# Editing an antibody against a bacterial endonuclease

The starting design is an antibody Fv that sits across two neighboring patches of a bacterial endonuclease: a beta strand and the end of the last helix with its short tail. All structures and binding outcomes here are computed, and none has been measured.

Target sequence: MMKVYVLQSEKDGSQYVGMSNDTQRRLKEHNRGSVRSTKSKLPWKKIYEEKYENRIEARKREKYLKSAAGRRFRKTLGD

Starting design: VH: QVQLVQSGAEVKKPGASVKVSCKASGYTFTSGVIHWVRQAPGQGLEWMGRIIPYNGDTKYAPRLQDRVTMTRDTSTSTVYMELSSLRSEDTAVYYCARIRLLGGAYWGQGTTVTVSS VL: DVVMTQSPLSLPVTLGQPASISCKSSQSVDPDFVVNSLNWFQQRPGQSPRRLIYWISRRASGVPDRFSGSGSGTDFTLKISRVEAEDVGVYYCMQLVGRTLTFGQGTRLEIK

Predicted starting complex, target first:
């Protein structure tokens, strides 16, 4: 079971797309400052997630959400 | 500072329609969601629906879905709520609201709509 | 489909005494997922609603610390540690799910 998730920064409203089998643990890692790509915009909150049976399907969706089309979709998710 | 300013009070007859405007300022209009909430005299808050100004996507409360339409105009940073086939029970104060996921909530001043026979 | 049930619906309180309002939801709240969150609003007479609490327990800006929110799952509570005259009004819990809102019936707080 894999999840594709979107975080939003409380600092500036920017978004981060990731995938994990445990989004609660992963969110804590981001908010501890343990992730280079997200540490400058702490703290973060989870605003979206989707479940997938396997990593291959989750990766496809993650890539979509990081694309230009996915960015347009993600503009409907945040504050 | 975030402001939502609504159009003025309306008096309507049963069967008519009303269109209430809500002009937003003090933030990026296409960010987030605008909700419409109404309150009949002496009653609680009733969610009517919401519009996503970025793309105009809407979702309405099932009780009102046949009669309510929400639109927006990004060039004027304004959302509109139109309620058709008015009945006396539609007499209420109508609010637009920007309710953030984290932080504050901003409400318009309210628009009184009176439906009198 | 979410139903929010508040109790009590009427709450007379003596100035300076604590007050507690209960809210029960038919749909569980996820504390890590902001688009499934529990909120409290205050509406003073003749005014627009004002958010007091969001995300179960976070006070909105400008809200005095005598207001606190707590709870989990389907059961939530708003507490006022010492009621003041300005606290008169109606209090609503609200659950946000997928960008839709559901309000409780409201609790009218009055000074005895």

Numbering runs sequentially along each chain. Light Phe33, Val34 and Trp55 cover the target strand from Lys45 to Tyr48, while light Arg58 pairs with target Glu10. Heavy Ile52 and Tyr54 rest on the helix at target Thr76 and Lys75. Light Arg99 and heavy Leu101 and Leu102 meet the target's last residues, Leu77 to Asp79.

## 1. Light L96R

For light L96R, the model expects binding to rise. The leucine in CDR-L3 has no consistent partner, whereas arginine reaches the backbone of target Asp79 and donates a hydrogen bond. Nearby contacts shift too: heavy Val33 gains a backbone hydrogen bond to Asp79, while heavy Leu101 and Leu102 lose theirs. This variant becomes the working design.

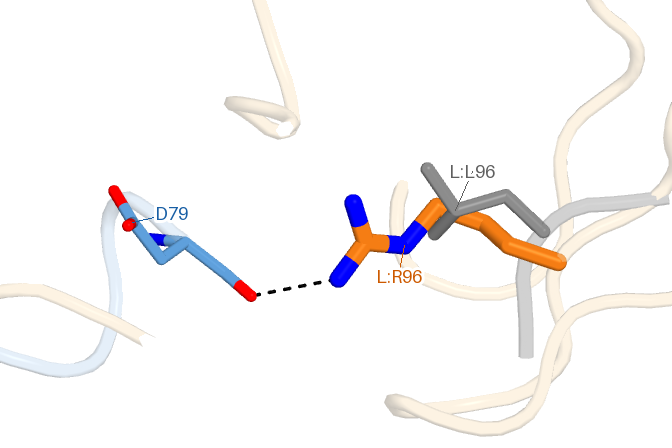
Light L96R beside target Asp79, with the old side chain gray, the new one orange and the target blue. Throughout, dashed lines are the polar contacts of just the one model drawn; only those that persist from model to model count as bonds in the text.

## 2. Heavy R98H/I99H

The heavy R98H/I99H variant is predicted to perform far worse than the working design. In CDR-H3, Arg98 forms a salt bridge with target Asp79, which Ile99 only grazes. Histidine is shorter than arginine and mostly neutral, so it may be a poor substitute, but the variant cannot be placed reliably and neither edit is isolated.

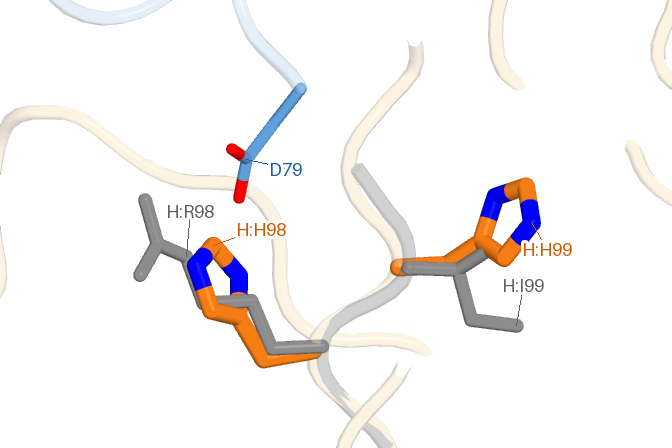
Heavy R98H/I99H laid onto the earlier pose, near target Asp79.

## 3. Light V34A

Applied to the working design, light V34A favors predicted binding. Alanine gives up packing against target Lys45 but keeps the contact with Ile47 and the backbone hydrogen bond to Lys46. Light Asp32 adds another backbone bond to Lys46, suggesting that a smaller side chain helps CDR-L1 settle along the strand. The edit stays.

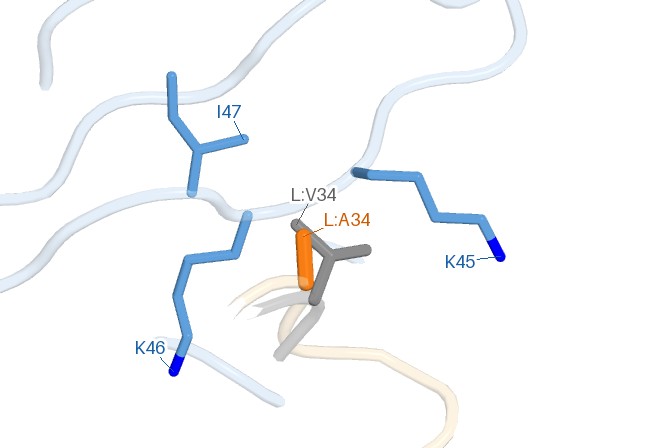
Light V34A with target Lys45, Lys46 and Ile47.

## 4. Heavy R98I

With heavy R98I, binding is expected to fall sharply. No dependable pose emerges, but isoleucine cannot replace the salt bridge to target Asp79, which makes the lost charge a likely cause.

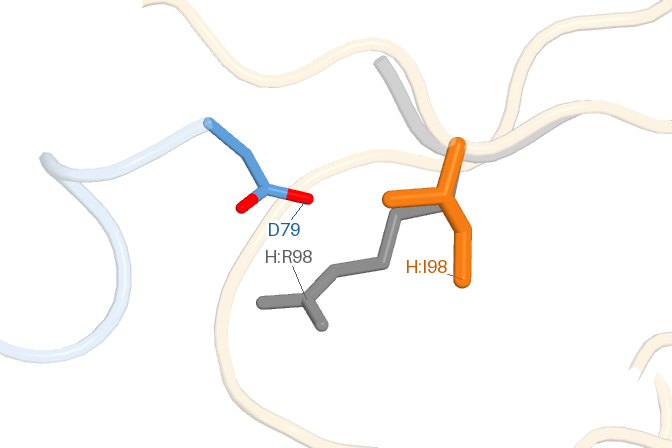
Heavy R98I overlaid on the earlier pose, beside target Asp79.

## 5. Heavy L102F and light R99W

Heavy L102F with light R99W performs worse than the working design in the model. Phenylalanine extends the heavy residue's contact from target Gln8 to Glu10 and Lys45. Tryptophan lies against target Leu77 and keeps the hydrogen bond to the Asp79 backbone, but loses the one to Thr76. That loss may outweigh the added packing, and neither edit is kept.

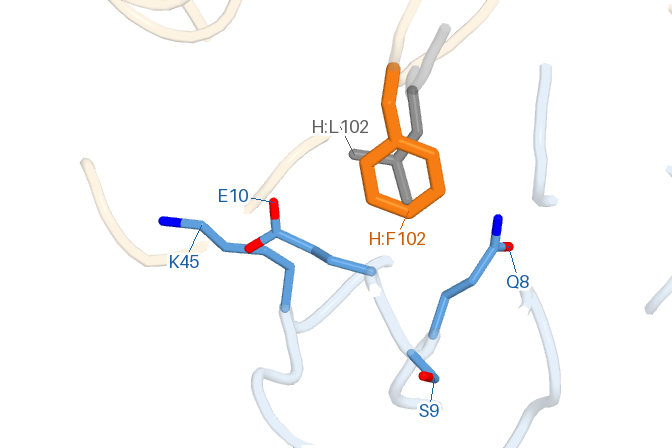
Heavy L102F with target Gln8, Ser9, Glu10 and Lys45.

## 6. Heavy Y54R/R100N

Heavy Y54R/R100N strongly disfavors predicted binding. It removes both a ring resting on target Thr76 and a second salt bridge to Asp79. Either loss could matter, and the variant's placement is too uncertain to show new contacts.

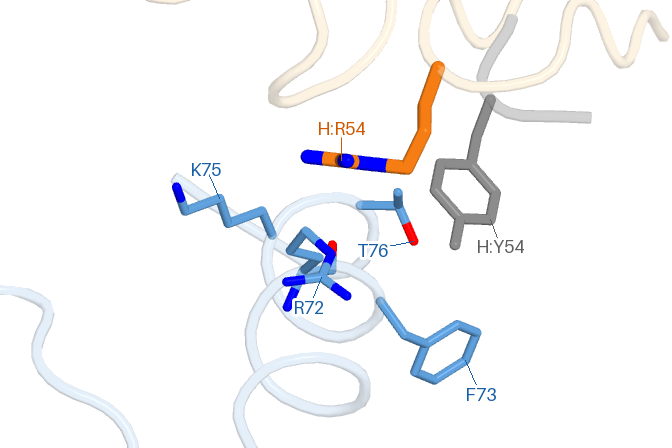
Heavy Y54R with target Arg72, Phe73, Lys75 and Thr76.

## 7. Light R96K

For light R96K, the model expects binding to fall. Lysine keeps the positive charge but only brushes target Asp79, losing the hydrogen bond to its backbone. Arginine's reach and branched set of donors seem to matter beyond charge alone.

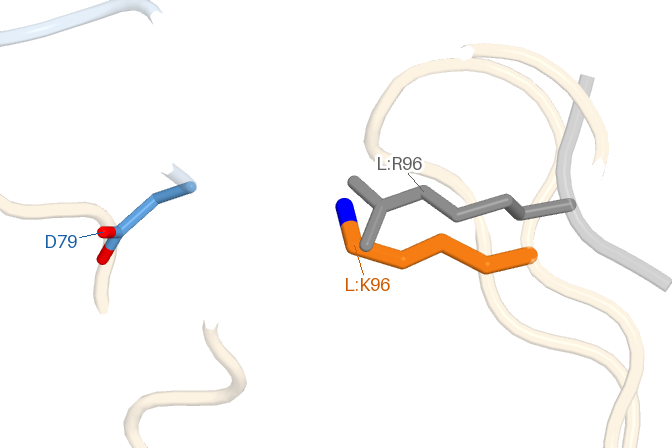
Light R96K beside target Asp79.

## 8. Heavy I99T

The heavy I99T variant is predicted to fare far worse than the working design. Isoleucine hardly meets target Asp79 and the variant has no reliable pose, so contacts do not explain this. A larger hydrophobic side chain may support the loop between heavy Arg98 and Arg100.

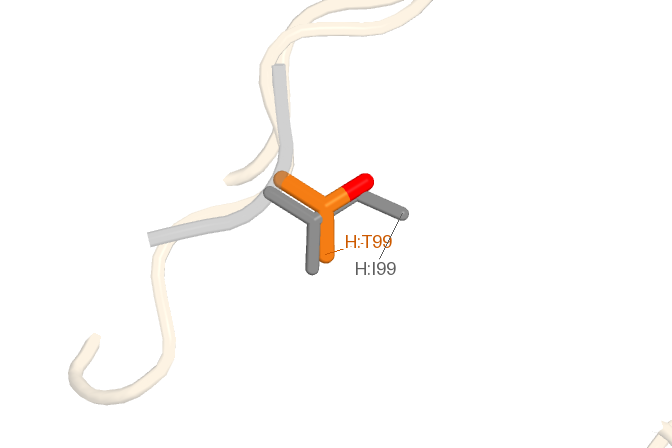
Heavy I99T laid onto the earlier pose, with no target residue close enough to draw.

## 9. Heavy L102F and light V35A

Together, heavy L102F and light V35A favor modelled binding. Where leucine meets target Gln8, phenylalanine now lies against Lys45 and Ile47, whose hydrocarbon portions suit a ring. Light residue 35 skims target Ile47 before and after. Light Arg99 gains a hydrogen bond to target Thr76, while light Asp32 loses its bond to Lys46. Both edits carry forward, though their contributions cannot be separated.

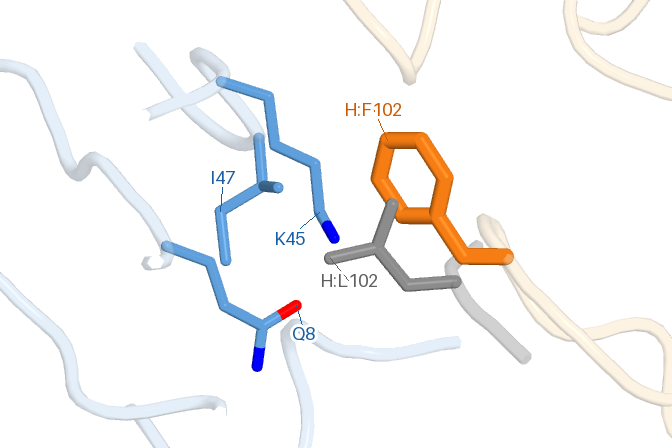
Heavy L102F with target Gln8, Lys45 and Ile47.

## 10. Heavy S31G/R98N

For heavy S31G/R98N, computed binding falls. Glycine loosens serine's contact with target Lys75, and asparagine trades the Asp79 salt bridge for a hydrogen bond to that residue's backbone. Heavy Arg100 and light Arg99 also lose their bonds to Asp79, suggesting a wider disturbance around the tail.

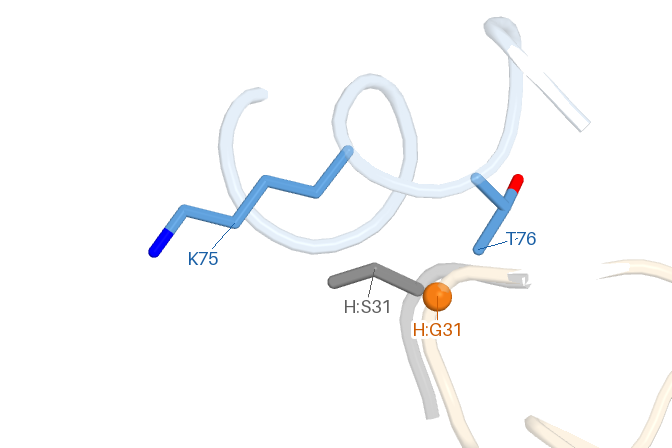
Heavy S31G near target Lys75 and Thr76.

## 11. Heavy L101Q

The heavy L101Q variant is predicted to perform on par with the working design. Glutamine keeps the backbone bond to target Gly78 and the packing against the tail. It exchanges leucine's packing on Ile47 for hydrogen bonds to the target backbone at Ile47 and Leu77, apparently an even trade. Leucine stays.

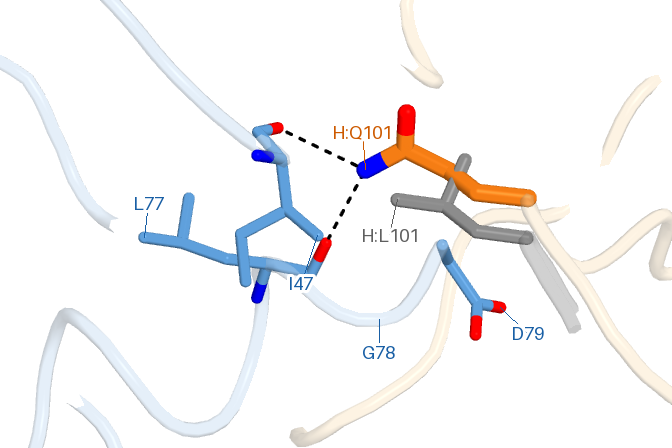
Heavy L101Q with target Ile47, Leu77, Gly78 and Asp79.

## 12. Heavy S31D

Heavy S31D is binding-neutral in the model. Aspartate rests against target Lys75 as serine does, and no salt bridge appears despite the opposite charges. The working design is unchanged.

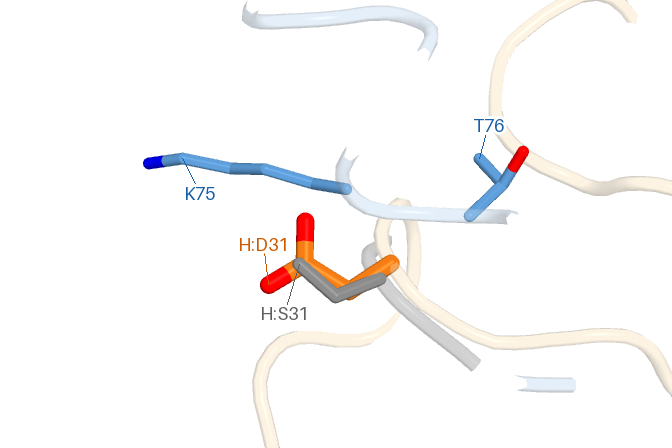
Heavy S31D near target Lys75 and Thr76.

## 13. Heavy V33Y

For heavy V33Y, the model expects a steep drop in binding. Tyrosine retains valine's contacts with target Asp79 and adds packing against Thr76, but light Arg99 loses both hydrogen bonds to that threonine. The bulky ring may crowd out a better interaction.

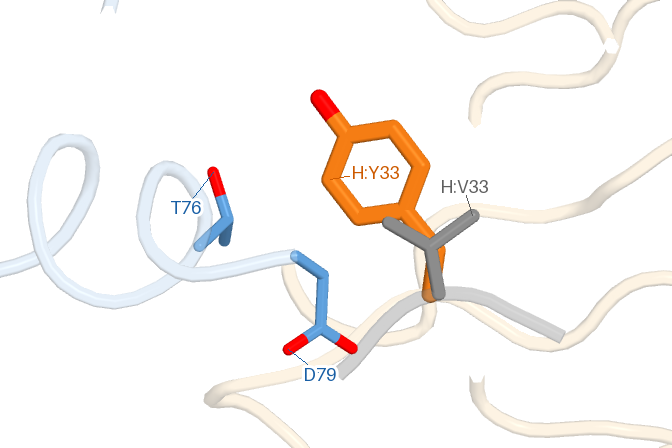
Heavy V33Y with target Thr76 and Asp79.

## 14. Light R99N

The light R99N variant is predicted to do worse than the working design. Asparagine still bonds to the backbone of target Asp79 but drops both bonds to Thr76, probably because it is too short to bridge the two. Steps 5 and 13 also lose this link to the helix.

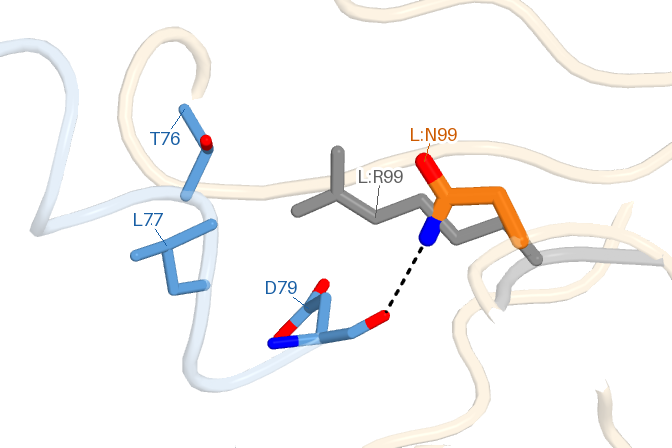
Light R99N with target Thr76, Leu77 and Asp79.

## 15. Heavy S31D/F102R

Applied to the working design, heavy S31D/F102R favors predicted binding. Aspartate keeps the contact with target Lys75, while arginine gives up the ring's packing on Lys45 and Ile47 and just reaches Ser9 and Glu10. Light Pro31 and Ala34 gain contacts with target Lys45.

Since S31D alone is neutral in step 12, the gain probably depends on F102R. Positive charge near Glu10 or more room around Lys45 could help, though the new arginine forms no salt bridge. Both edits stay.

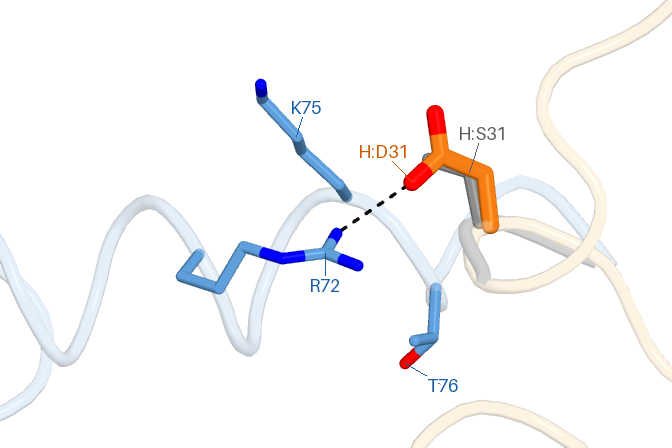
Heavy S31D with target Arg72, Lys75 and Thr76.

## 16. Heavy R98Y/R100H

With heavy R98Y/R100H, expected binding falls a long way. Both salt bridges to target Asp79 disappear: tyrosine finds no lasting contact, and histidine offers packing and a hydrogen bond instead. Heavy Val33 and Leu101 also lose backbone bonds to the tail, suggesting that the arginines help position it.

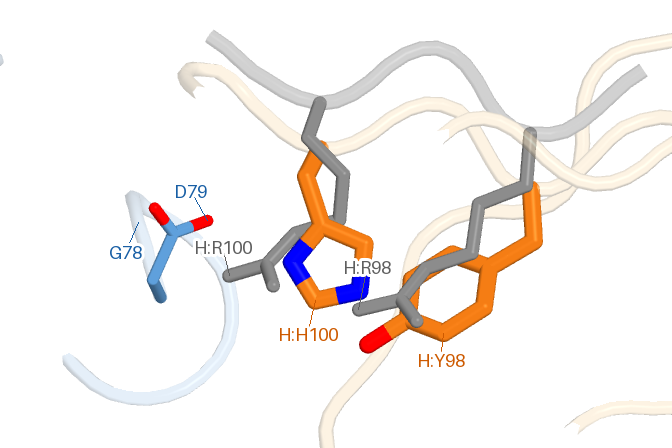
Heavy R98Y/R100H beside target Gly78 and Asp79.

## 17. Light F33V

The light F33V variant performs worse than the working design in the prediction. Phenylalanine spans target Lys46, Ile47, Tyr48 and Glu49, while valine reaches only Lys46. The smaller side chain probably leaves too much of the strand uncovered.

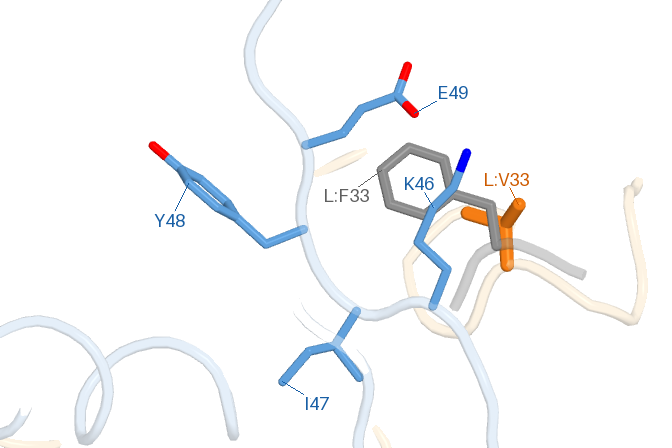
Light F33V along target Lys46, Ile47, Tyr48 and Glu49.

## The final design and what the target wants

The best design comes from step 15 and is predicted to bind far better than the start, with a confidently modelled interface. Relative to the start, it carries heavy S31D/L102R and light V34A/V35A/L96R.

Final design: VH: QVQLVQSGAEVKKPGASVKVSCKASGYTFTDGVIHWVRQAPGQGLEWMGRIIPYNGDTKYAPRLQDRVTMTRDTSTSTVYMELSSLRSEDTAVYYCARIRLRGGAYWGQGTTVTVSS VL: DVVMTQSPLSLPVTLGQPASISCKSSQSVDPDFAANSLNWFQQRPGQSPRRLIYWISRRASGVPDRFSGSGSGTDFTLKISRVEAEDVGVYYCMQRVGRTLTFGQGTRLEIK

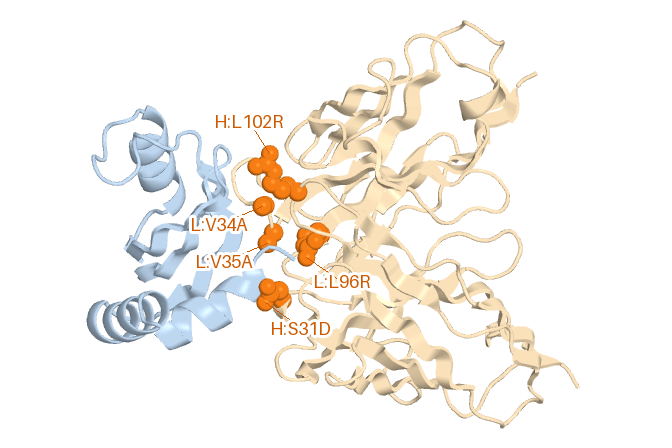
The final complex, with the target pale blue, the binder pale orange and side chains that differ from the start as orange spheres.

Above all, the predictions favor arginines around target Asp79. Heavy Arg98 and Arg100 supply salt bridges, while light Arg96 and Arg99 bond to its backbone, the latter also reaching target Thr76. Every variant that replaces one of them fares worse, even with lysine at light 96.

Along the target strand, the predictions favor a broad aromatic ring at light 33 and a small residue at light 34, with backbone pairing to target Lys46. Heavy Tyr54 covers the helix, though its contribution is never isolated. There is more latitude at heavy 31, which takes serine or aspartate, and heavy 101, which takes leucine or glutamine. Arginine is preferred at heavy 102 in the combination tried.

The changes to avoid are those that shorten or neutralize the arginines around the tail, put a bulky ring at heavy 33, shrink the ring at light 33, or make heavy Ile99 smaller and polar.